# Tuning an antibody against a DUF3421 protein

The target, a DUF3421 domain-containing protein from the rumen fluke Calicophoron daubneyi: MKTRSMSKLLREENPGLGWIRDSHGHVPPNTVEVQNEVYVARMEYKGDIVPGKVVSKYKLGYIPYEGREVELPNYEVLCGTTESGVGSRYEWVNDHDGLVPKNAVVGGIAASTYILYIGRSTINGEEVVGKIHPVRGCAYFPWGGEEHKKKEYQVLTLEPAR

The starting binder, an antibody Fv: VH: DVKLQESGGGLVQPGGSLKLSCAASGFTFSNYGMSWVRQTPEKRLEWVAYIKSDGDETYYPDTVKGRFTISRDNAKNTLYLQMNSLKEDTAMYYCARRGGGVTPYKAMDVWGAGTTVTVSS VL: DIQMTQSPSSLSASLGGKVTITCKASQDINNRLAWYQHKPGKGPRLLIHYTDLLTPGIPSRFSGSGSGRDYSFSISNLEPEDIATYYCLQFFGSPTFGGGTKLEIK

Predicted complex (target, then binder):
């Protein structure tokens, strides 16, 4: 893994799911949705690729970064691919303290080095999507203008076909 | 019902100090960033302090920086404003909640009725 | 800091009429603009957030629009309860308010 392109690594480790560019609240069909009009996304910011959410009603993507909820109009959203067949499935699995299951979906990279995974949690009855940072031992979620740290979360995982 | 209630206002001499409190109820206080906003006698609204939901970061405009300290006690659902070296600070002081959600509700969505601070000799 | 220029500073209108208030920002604020109603003895009341999104429970006769630096707020079918001072707020940077508009019904 030490000599591979990080961009290529991020795309090749998610069979049955694909990252599709979109913007300004638009999402393609089969985009992973966690709540009505709230979708799984990732965004480039300050040299990092950061998991977060798109809220199509407000036409923006949102990531947790350095204590804040950062708003970005351009993003990639996570979609099921029609070319990989229908057998691949994703699910959300509970985990904690920066841990992820073996089949966790890679969602980003911090500081060109640290792999980030895709987390889900609930704040005040609202589903939020953010980054799991194994090295920091927690997950971070964008809500209410702030980055919210969580020790317990759900991890997006991909189960192989039967 | 979401409610904010300020207290601790009063008359204070120039150079004096005063501590305001804001009691919160009807929502999960520890999920929300909080602000103090004041209305001057000229009816202008001015933001004077912000504190993150966990208390970890605070922000102030230059007009009060170094003189005012915002703090919170999440176990008591209470927001505070310590005001020192008072001068041209006469105003109605409001406690306000920063809007939450998966949406960009960064405007202050719930306000108290305010408490009056008068700086006078 | 981002300055908000609110116009007019005061306004007189008839019951059942329509009024429009404007705010101009000193830079692009990318729709991070809210409108408040303020009555004596009460805290400000959030009417519109994110330029044109009506706060739950606020009547649809209140509306907002704009983009970039230029924003507008309107009240149609004016009622006696609409007598108040109205303020815009930008929240793109450190929050700053417009100077306010006092609405009177004649």
């Amino acid at each position: 893994m030490k000599t591979r392109s990080m961009s290529k690594l991020l795309r090749e480790e998610n069979p049955g799911l694909g990252w599709i560019r979109d913007s300004h609240g638009h999402v393609p069909p089969n985009t992973v949705e966690v709540q009505n009009e709230v979708y799984v996304a990732r965004m480039e910011y300050k040299g990092d690729i950061v998991p977060g959410k798109v809220v199509s009603k407000y036409k923006l993507g949102y990531i947790p970064y350095e204590g804040r909820e950062v708003e970005l109009p351009n993003y990639e959203v996570l979609c099921g691919t029609t070319e990989s067949g229908v057998g691949s499935r994703y699910e959300w699995v509970n985990d904690h303290d920066g841990l992820v299951p073996k089949n966790a979906v890679v969602g980003g990279i911090a500081a060109s080095t640290y792999i980030l995974y895709i987390g889900r949690s609930t704040i005040n009855g609202e589903e939020v999507v953010g980054k799991i940072h194994p090295v920091r031992g927690c997950a971070y979620f964008p809500w209410g203008g702030e980055e919210h740290k969580k020790k317990e979360y759900q991890v997006l995982t991909l189960e192989p076909a039967r | 019902d979401v409610k904010l209630q300020e207290s601790g206002g009063g008359l204070v001499q120039p150079g004096g100090s005063l501590k305001l409190s804001c009691a919160a109820s009807g929502f999960t206080f520890s999920n929300y960033g909080m602000s103090w906003v004041r209305q001057t006698p000229e009816k202008r609204l001015e933001w004077v302090a912000y504190i993150k939901s966990d208390g970890d970061e605070t922000y102030y405009p230059d007009t009060v920086k170094g003189r005012f300290t915002i703090s919170r006690d999440n176990a008591k659902n209470t927001l505070y404003l310590q005001m020192n070296s008072l001068k041209e600070d006469t105003a109605m002081y409001y406690c306000a909640r920063r809007g939450g959600g998966v949406t960009p509700y960064k405007a202050m969505d719930v306000w108290g009725a305010g408490t009056t601070v008068t700086v006078s000799s | 800091d981002i300055q908000m220029t609110q116009s007019p500073s005061s306004l007189s209108a008839s019951l059942g009429g329509k009024v429009t208030i404007t705010c101009k920002a000193s830079q692009d604020i990318n729709n991070r603009l809210a409108w408040y109603q303020h009555k004596p003895g009460k805290g400000p009341r959030l009417l519109i957030h994110y330029t044109d999104l009506l706060t739950p429970g606020i009547p649809s006769r209140f509306s907002g629009s704009g983009s970039g630096r230029d924003y507008s707020f309107s009240i149609s079918n004016l009622e006696p309860e609409d007598i108040a001072t109205y303020y815009c707020l930008q929240f793109f940077g450190s929050p700053t308010f417009g100077g306010g508009t006092k609405l009177e019904i004649k």

The site lay mostly on target strands, with a helix contributing Y58 and loops contributing G67, N124, G144 and G145, among others. It was rich in glutamates, including E71, E126 and E146, but also held basic K53 and R68 and hydrophobic V55, L60 and W143.

Binder residues carry H: for the heavy chain or L: for the light chain, and target residues have no prefix. Numbering is sequential along each chain. Every structure and binding verdict here came from computation, not experiment.

Each mutant was compared with the working design, the best one up to that point. Initially that was the starting Fv, which could not be placed reliably on the target.

## 1. H:N31→W and H:G99→T

This mutant put a bulky tryptophan in CDR-H1 and a branched threonine in CDR-H3, replacing residues whose contacts were unknown. I'd call the pair a predicted loser for binding. Its placement was uncertain too, so neither mutation could be singled out, and both were dropped.

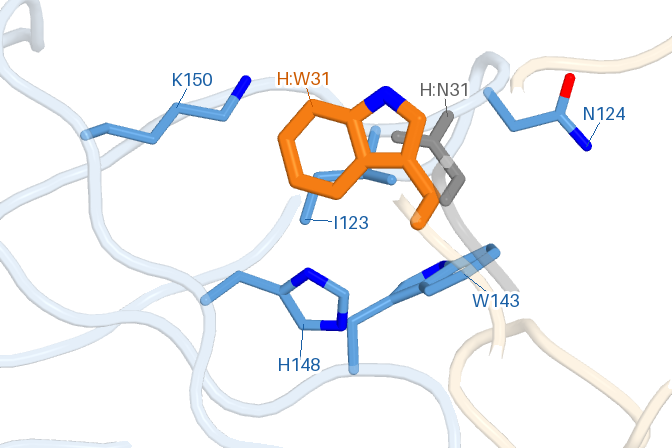
H:N31→W with target I123, N124, W143, H148 and K150, showing the old side chain in gray, the new one in orange and the target's residues in blue. In every panel, a dashed line is a polar contact in that particular model; the discussion ignores those that don't recur across predictions.

## 2. H:K52→A

H:K52 in CDR-H2, with no established partner, was cut back to alanine. Judged against the working design, the mutation diminished predicted binding. Losing a positive charge may be costly against a glutamate-rich surface, although no dependable structure backed that inference. The lysine stayed.

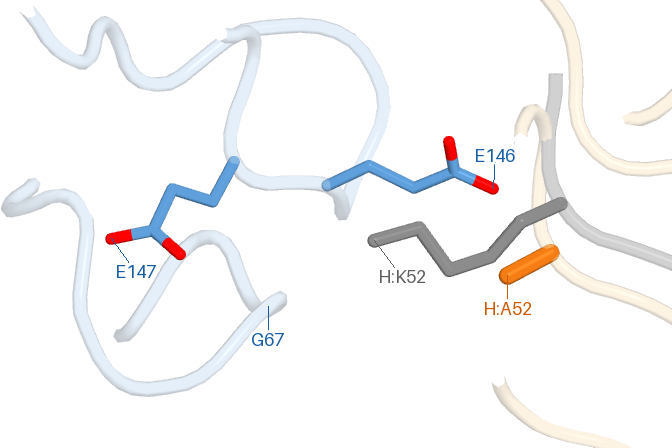
H:K52→A with target G67, E146 and E147.

## 3. H:K106→S

A CDR-H3 lysine, its contacts likewise unresolved, became a small, neutral serine. Given this mutation, the binder was expected to bind worse. No clear binding mode emerged, leaving the lost charge as only a possible cause, and the mutant was set aside.

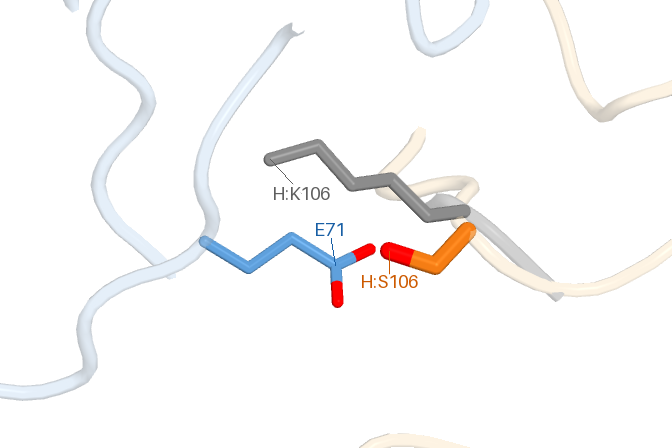
H:K106→S with target E71, the old binder overlaid on the new pose.

## 4. H:G33→E

Glutamate replaced a CDR-H1 glycine that had no assignable contacts. Introducing it lowered the computed affinity, so glycine was retained. The complex remained ill-defined, but an added acid could plausibly repel the target's glutamates or crowd its own loop.

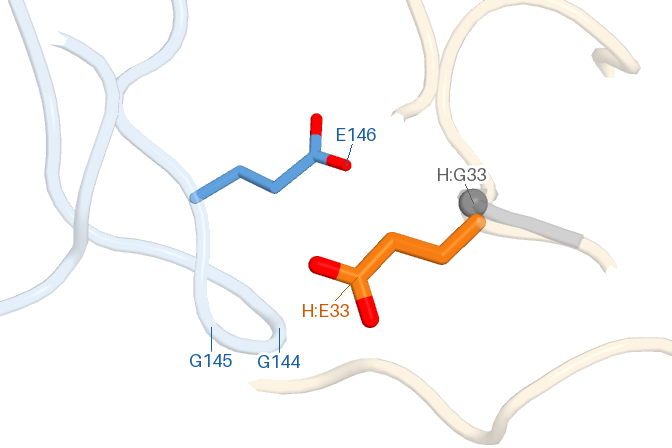
H:G33→E with target G144, G145 and E146.

## 5. H:R98→K

The change was arginine to lysine at the base of CDR-H3, where any role in binding was unknown. The predicted effect was a looser hold, and it was not kept. There were no trustworthy contacts to inspect. Since both residues are positive, arginine's shape or hydrogen bonding may have mattered.

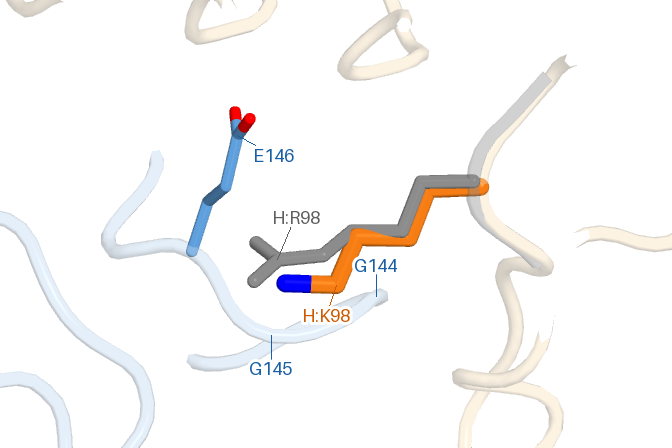
H:R98→K with target G144, G145 and E146.

## 6. H:T28→Y and H:S53→T

CDR-H1 gained an aromatic ring and CDR-H2 a methyl group, at positions with no known partners. On the prediction, I'd call this pair a loser for binding. The mutant found no convincing orientation, which left the decline unexplained, and neither mutation went forward.

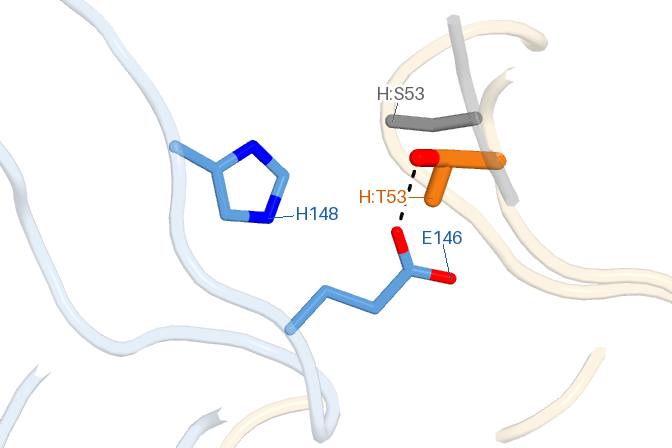
H:S53→T with target E146 and H148.

## 7. H:P104→D

A CDR-H3 proline of undetermined contacts became aspartate. Against the working design, this conferred poorer modelled binding, and proline stayed. With the docking still doubtful, I can only suggest that the loop lost useful stiffness or that the negative charge was unwelcome.

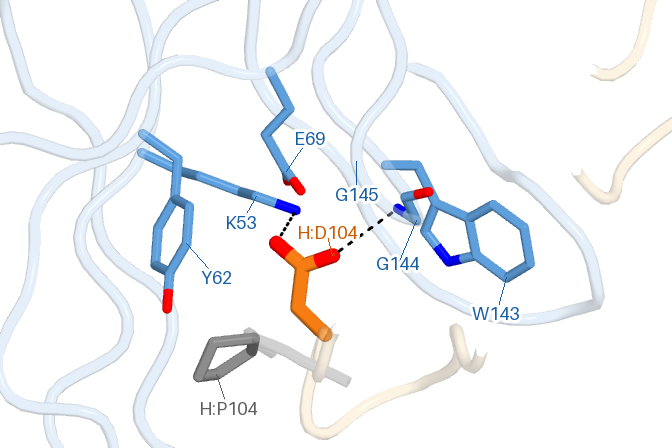
H:P104→D with target K53, Y62, E69, W143, G144 and G145, the old binder overlaid on the new pose.

## 8. H:I51→Q and H:G99→S

Polar glutamine replaced isoleucine in CDR-H2, and serine replaced glycine in CDR-H3. Neither original had defined contacts. With these mutations, the binder was predicted to bind worse, and they were discarded without yielding a reliable complex. Both substitutions of H:G99 had now accompanied a decline, perhaps reflecting a need for flexibility, but neither was tested alone.

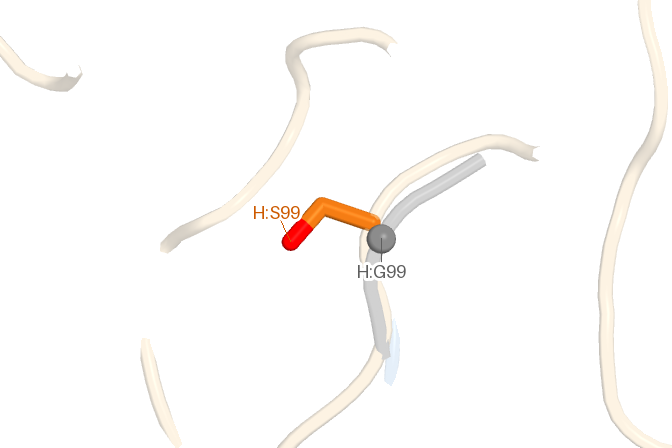
H:G99→S, with no target residue near enough to be drawn.

## 9. H:S53→E and L:Y50→I

This mutant added an acid to CDR-H2 and exchanged a CDR-L2 tyrosine for isoleucine, again with no known contacts at stake. Introducing the pair lowered the predicted affinity. The geometry was too uncertain to separate the added charge from the missing ring, and the starting Fv remained the working design.

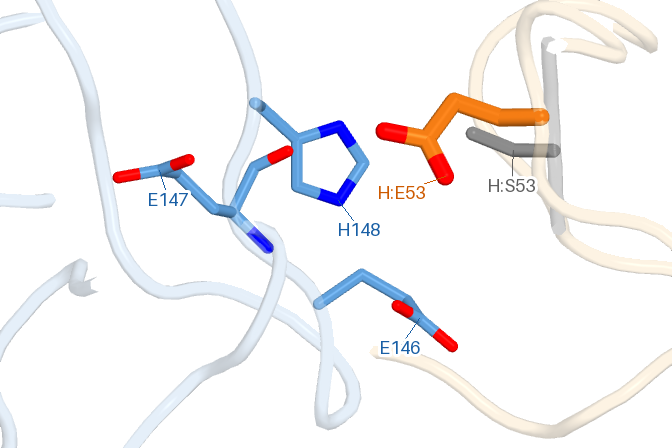
H:S53→E with target E146, E147 and H148.

## 10. H:Y105→R and L:F92→W

The changes were tyrosine to arginine in CDR-H3 and phenylalanine to tryptophan in CDR-L3, where the old rings had no settled partners. The modelled effect was a tighter hold, and this mutant became the working design.

The binder now took up a definite position, yet H:R105 only grazed Y58 and L:W92 made no consistent contact with the target. Such sparse contacts did not explain the gain. Extra positive charge may have suited the acidic site, or the loops may have settled differently, but neither mutation could be credited alone.

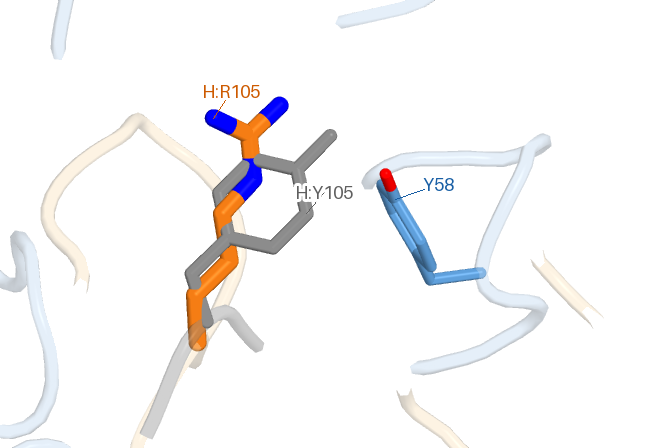
H:Y105→R with target Y58.

## 11. H:K52→Y

In the new working design, H:K52 of CDR-H2 hydrogen-bonded to the backbone of G67 and rested against E146. Here it became tyrosine. I'd call that a heavy loser for predicted binding.

The binder lost its defined placement, and the mutation was rejected. Alanine and tyrosine had both fared worse than lysine, suggesting that this position benefits from a long, flexible, positive side chain that can reach backbone oxygens beside a glutamate.

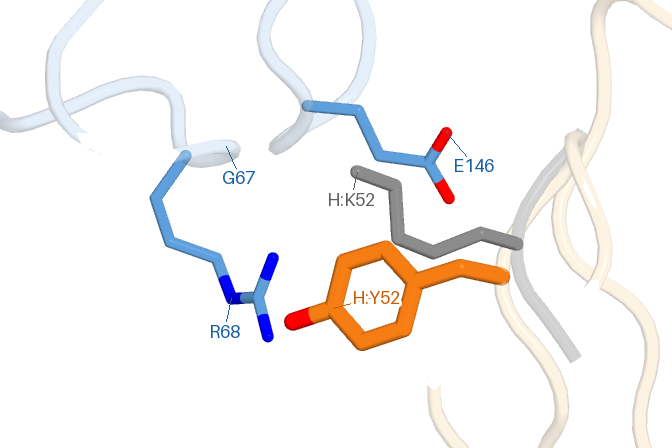
H:K52→Y with target G67, R68 and E146.

## 12. H:G101→M and L:Y50→V

Methionine replaced H:G101 in CDR-H3, whose backbone hydrogen-bonded to that of G144. Valine replaced L:Y50 in CDR-L2, which brushed Y58 and L60. Judged against the working design, the pair greatly diminished computed binding.

No credible complex remained, and both mutations were dropped. A close approach between backbones may leave no room for methionine. However, both mutants lacking L:Y50 had declined, so that ring could also have mattered.

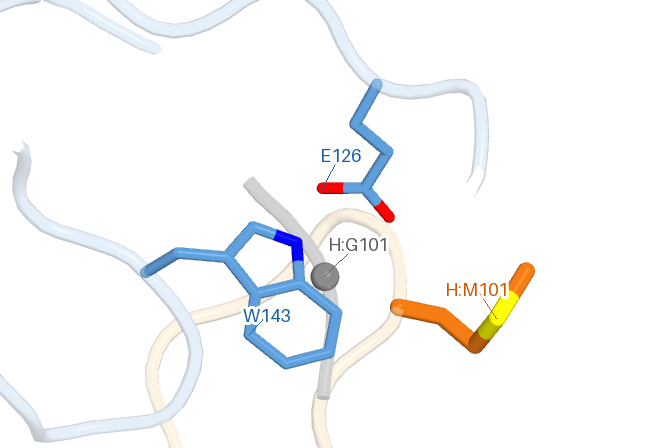
H:G101→M with target E126 and W143.

## 13. L:L53→V

L:L53 in CDR-L2 lay against Y58 and was shortened to valine. Given this mutation, the binder was expected to bind about as well as before.

Valine still reached Y58, suggesting that either hydrophobic side chain could serve. Elsewhere, H:Y32 stopped packing against N124, at no evident cost. With no clear gain, the working design kept its leucine.

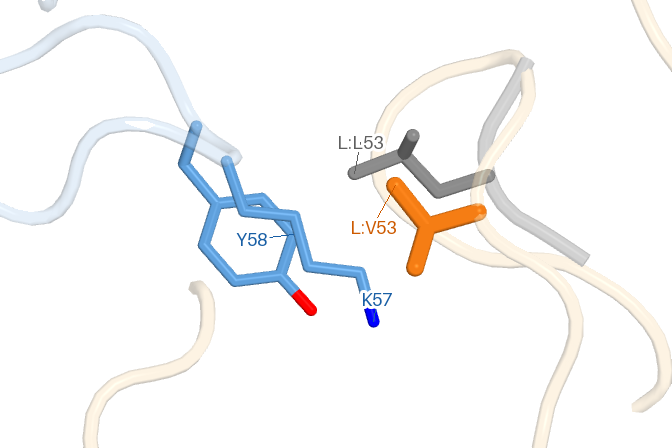
L:L53→V with target K57 and Y58.

## 14. H:Y32→M

H:Y32 in CDR-H1 hydrogen-bonded to N124 and nestled against both N124 and W143. Introducing methionine there lowered the predicted affinity.

Methionine preserved the W143 contact but lost those with N124. Because the previous mutant had tolerated losing the N124 packing alone, the hydrogen bond seemed the likelier source of the cost. Tyrosine, which offers both a ring and a hydroxyl, stayed.

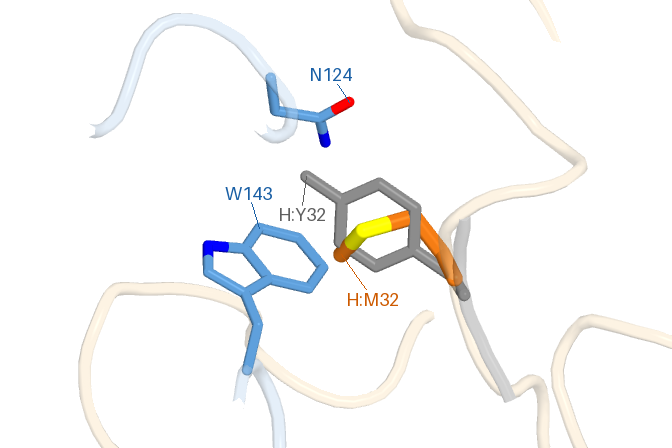
H:Y32→M with target N124 and W143.

## 15. H:G100→K and L:R32→Y

One change put lysine at H:G100 in CDR-H3, which skimmed W143 and G144. The other put tyrosine at L:R32 in CDR-L1, which formed a salt bridge with E71. The predicted effect was a far looser hold.

The binder could no longer be positioned with confidence, and the pair was abandoned. Tyrosine cannot make that salt bridge, and lysine may have crowded a tight stretch of CDR-H3. Either could account for the drop. Net charge was unchanged, so overall charge alone was apparently not enough.

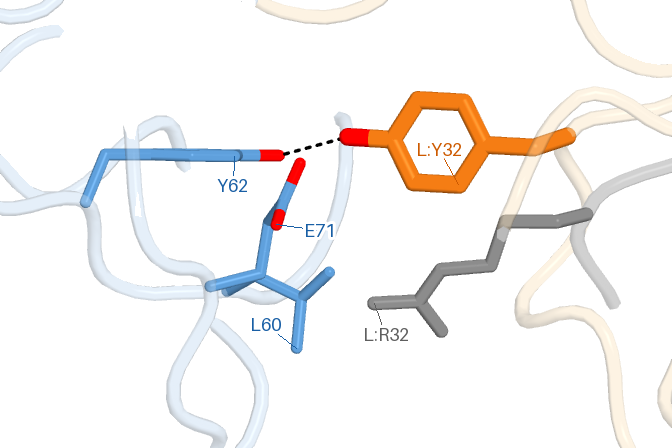
L:R32→Y with target L60, Y62 and E71.

## 16. H:V102→N

H:V102 in CDR-H3 hydrogen-bonded to K53 through its backbone and leaned on E126. It became asparagine, similar in size but polar. I'd call this a big winner for predicted binding, and it was carried forward.

H:N102 hydrogen-bonded to K53 and to the backbone of E127, while its own backbone bonded to E126. It also fitted against K53, V55 and E126. An amide both donates and accepts hydrogen bonds, which probably suited this charged niche better than valine's methyl groups. H:Y32 lost its packing against N124 but kept the hydrogen bond.

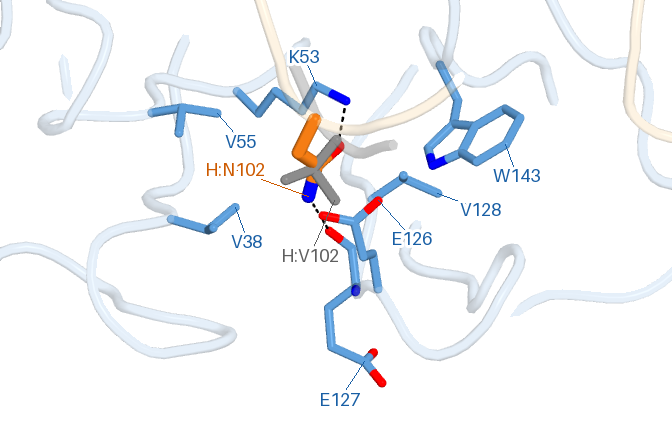
H:V102→N with target V38, K53, V55, E126, E127, V128 and W143.

## The final design

The best design combined H:V102→N, H:Y105→R and L:F92→W. It was predicted to bind far better than the starting Fv, with a confidently modelled interface.

Its sequence: VH: DVKLQESGGGLVQPGGSLKLSCAASGFTFSNYGMSWVRQTPEKRLEWVAYIKSDGDETYYPDTVKGRFTISRDNAKNTLYLQMNSLKEDTAMYYCARRGGGNTPRKAMDVWGAGTTVTVSS VL: DIQMTQSPSSLSASLGGKVTITCKASQDINNRLAWYQHKPGKGPRLLIHYTDLLTPGIPSRFSGSGSGRDYSFSISNLEPEDIATYYCLQFWGSPTFGGGTKLEIK

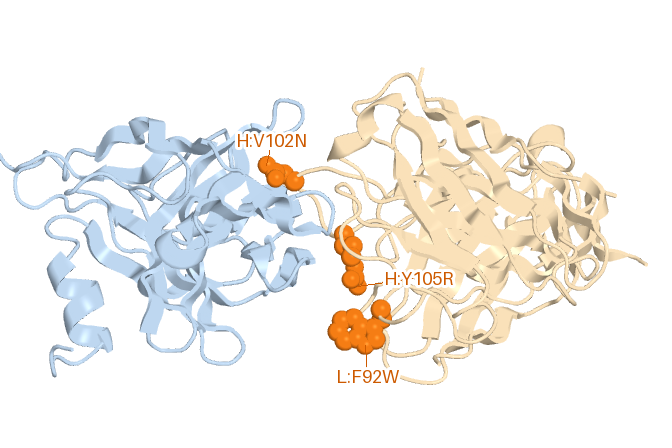
The whole final complex, with the target in pale blue, the binder in pale orange and side chains that differ from the start as orange spheres.

## What this target wants

The predictions favored an interface centered on CDR-H3. The clearest preference was for a compact polar side chain, H:N102, among K53, E126 and E127. Beside it, H:G101 bonded to the G144 backbone, H:T103 and H:P104 covered Y58, and the proline also reached L60. H:R105 lay against G145 and bonded to E71 through its backbone. It also sat near the like-charged R68 and had arrived together with L:W92, so the case for arginine itself was less certain.

Around that loop, the models favored hydrogen bonds and well-placed positive charges. H:N31 and H:Y32 bonded to N124, with the tyrosine ring against W143. The hydroxyl-bearing H:Y50 and H:S53 engaged E146, while H:K52 lay along that glutamate and reached the backbones of G67 and E147. L:R32 paired with E71. At L:L53, leucine and valine served about equally.

The predictions argued against replacing H:K52, H:R98 or H:K106, giving up the H:Y32 hydrogen bond, or putting acids at H:G33 or H:P104. They also leaned against enlarging the glycines from H:G99 to H:G101 and against replacing L:R32 or L:Y50, although those mutations were only ever tried in pairs.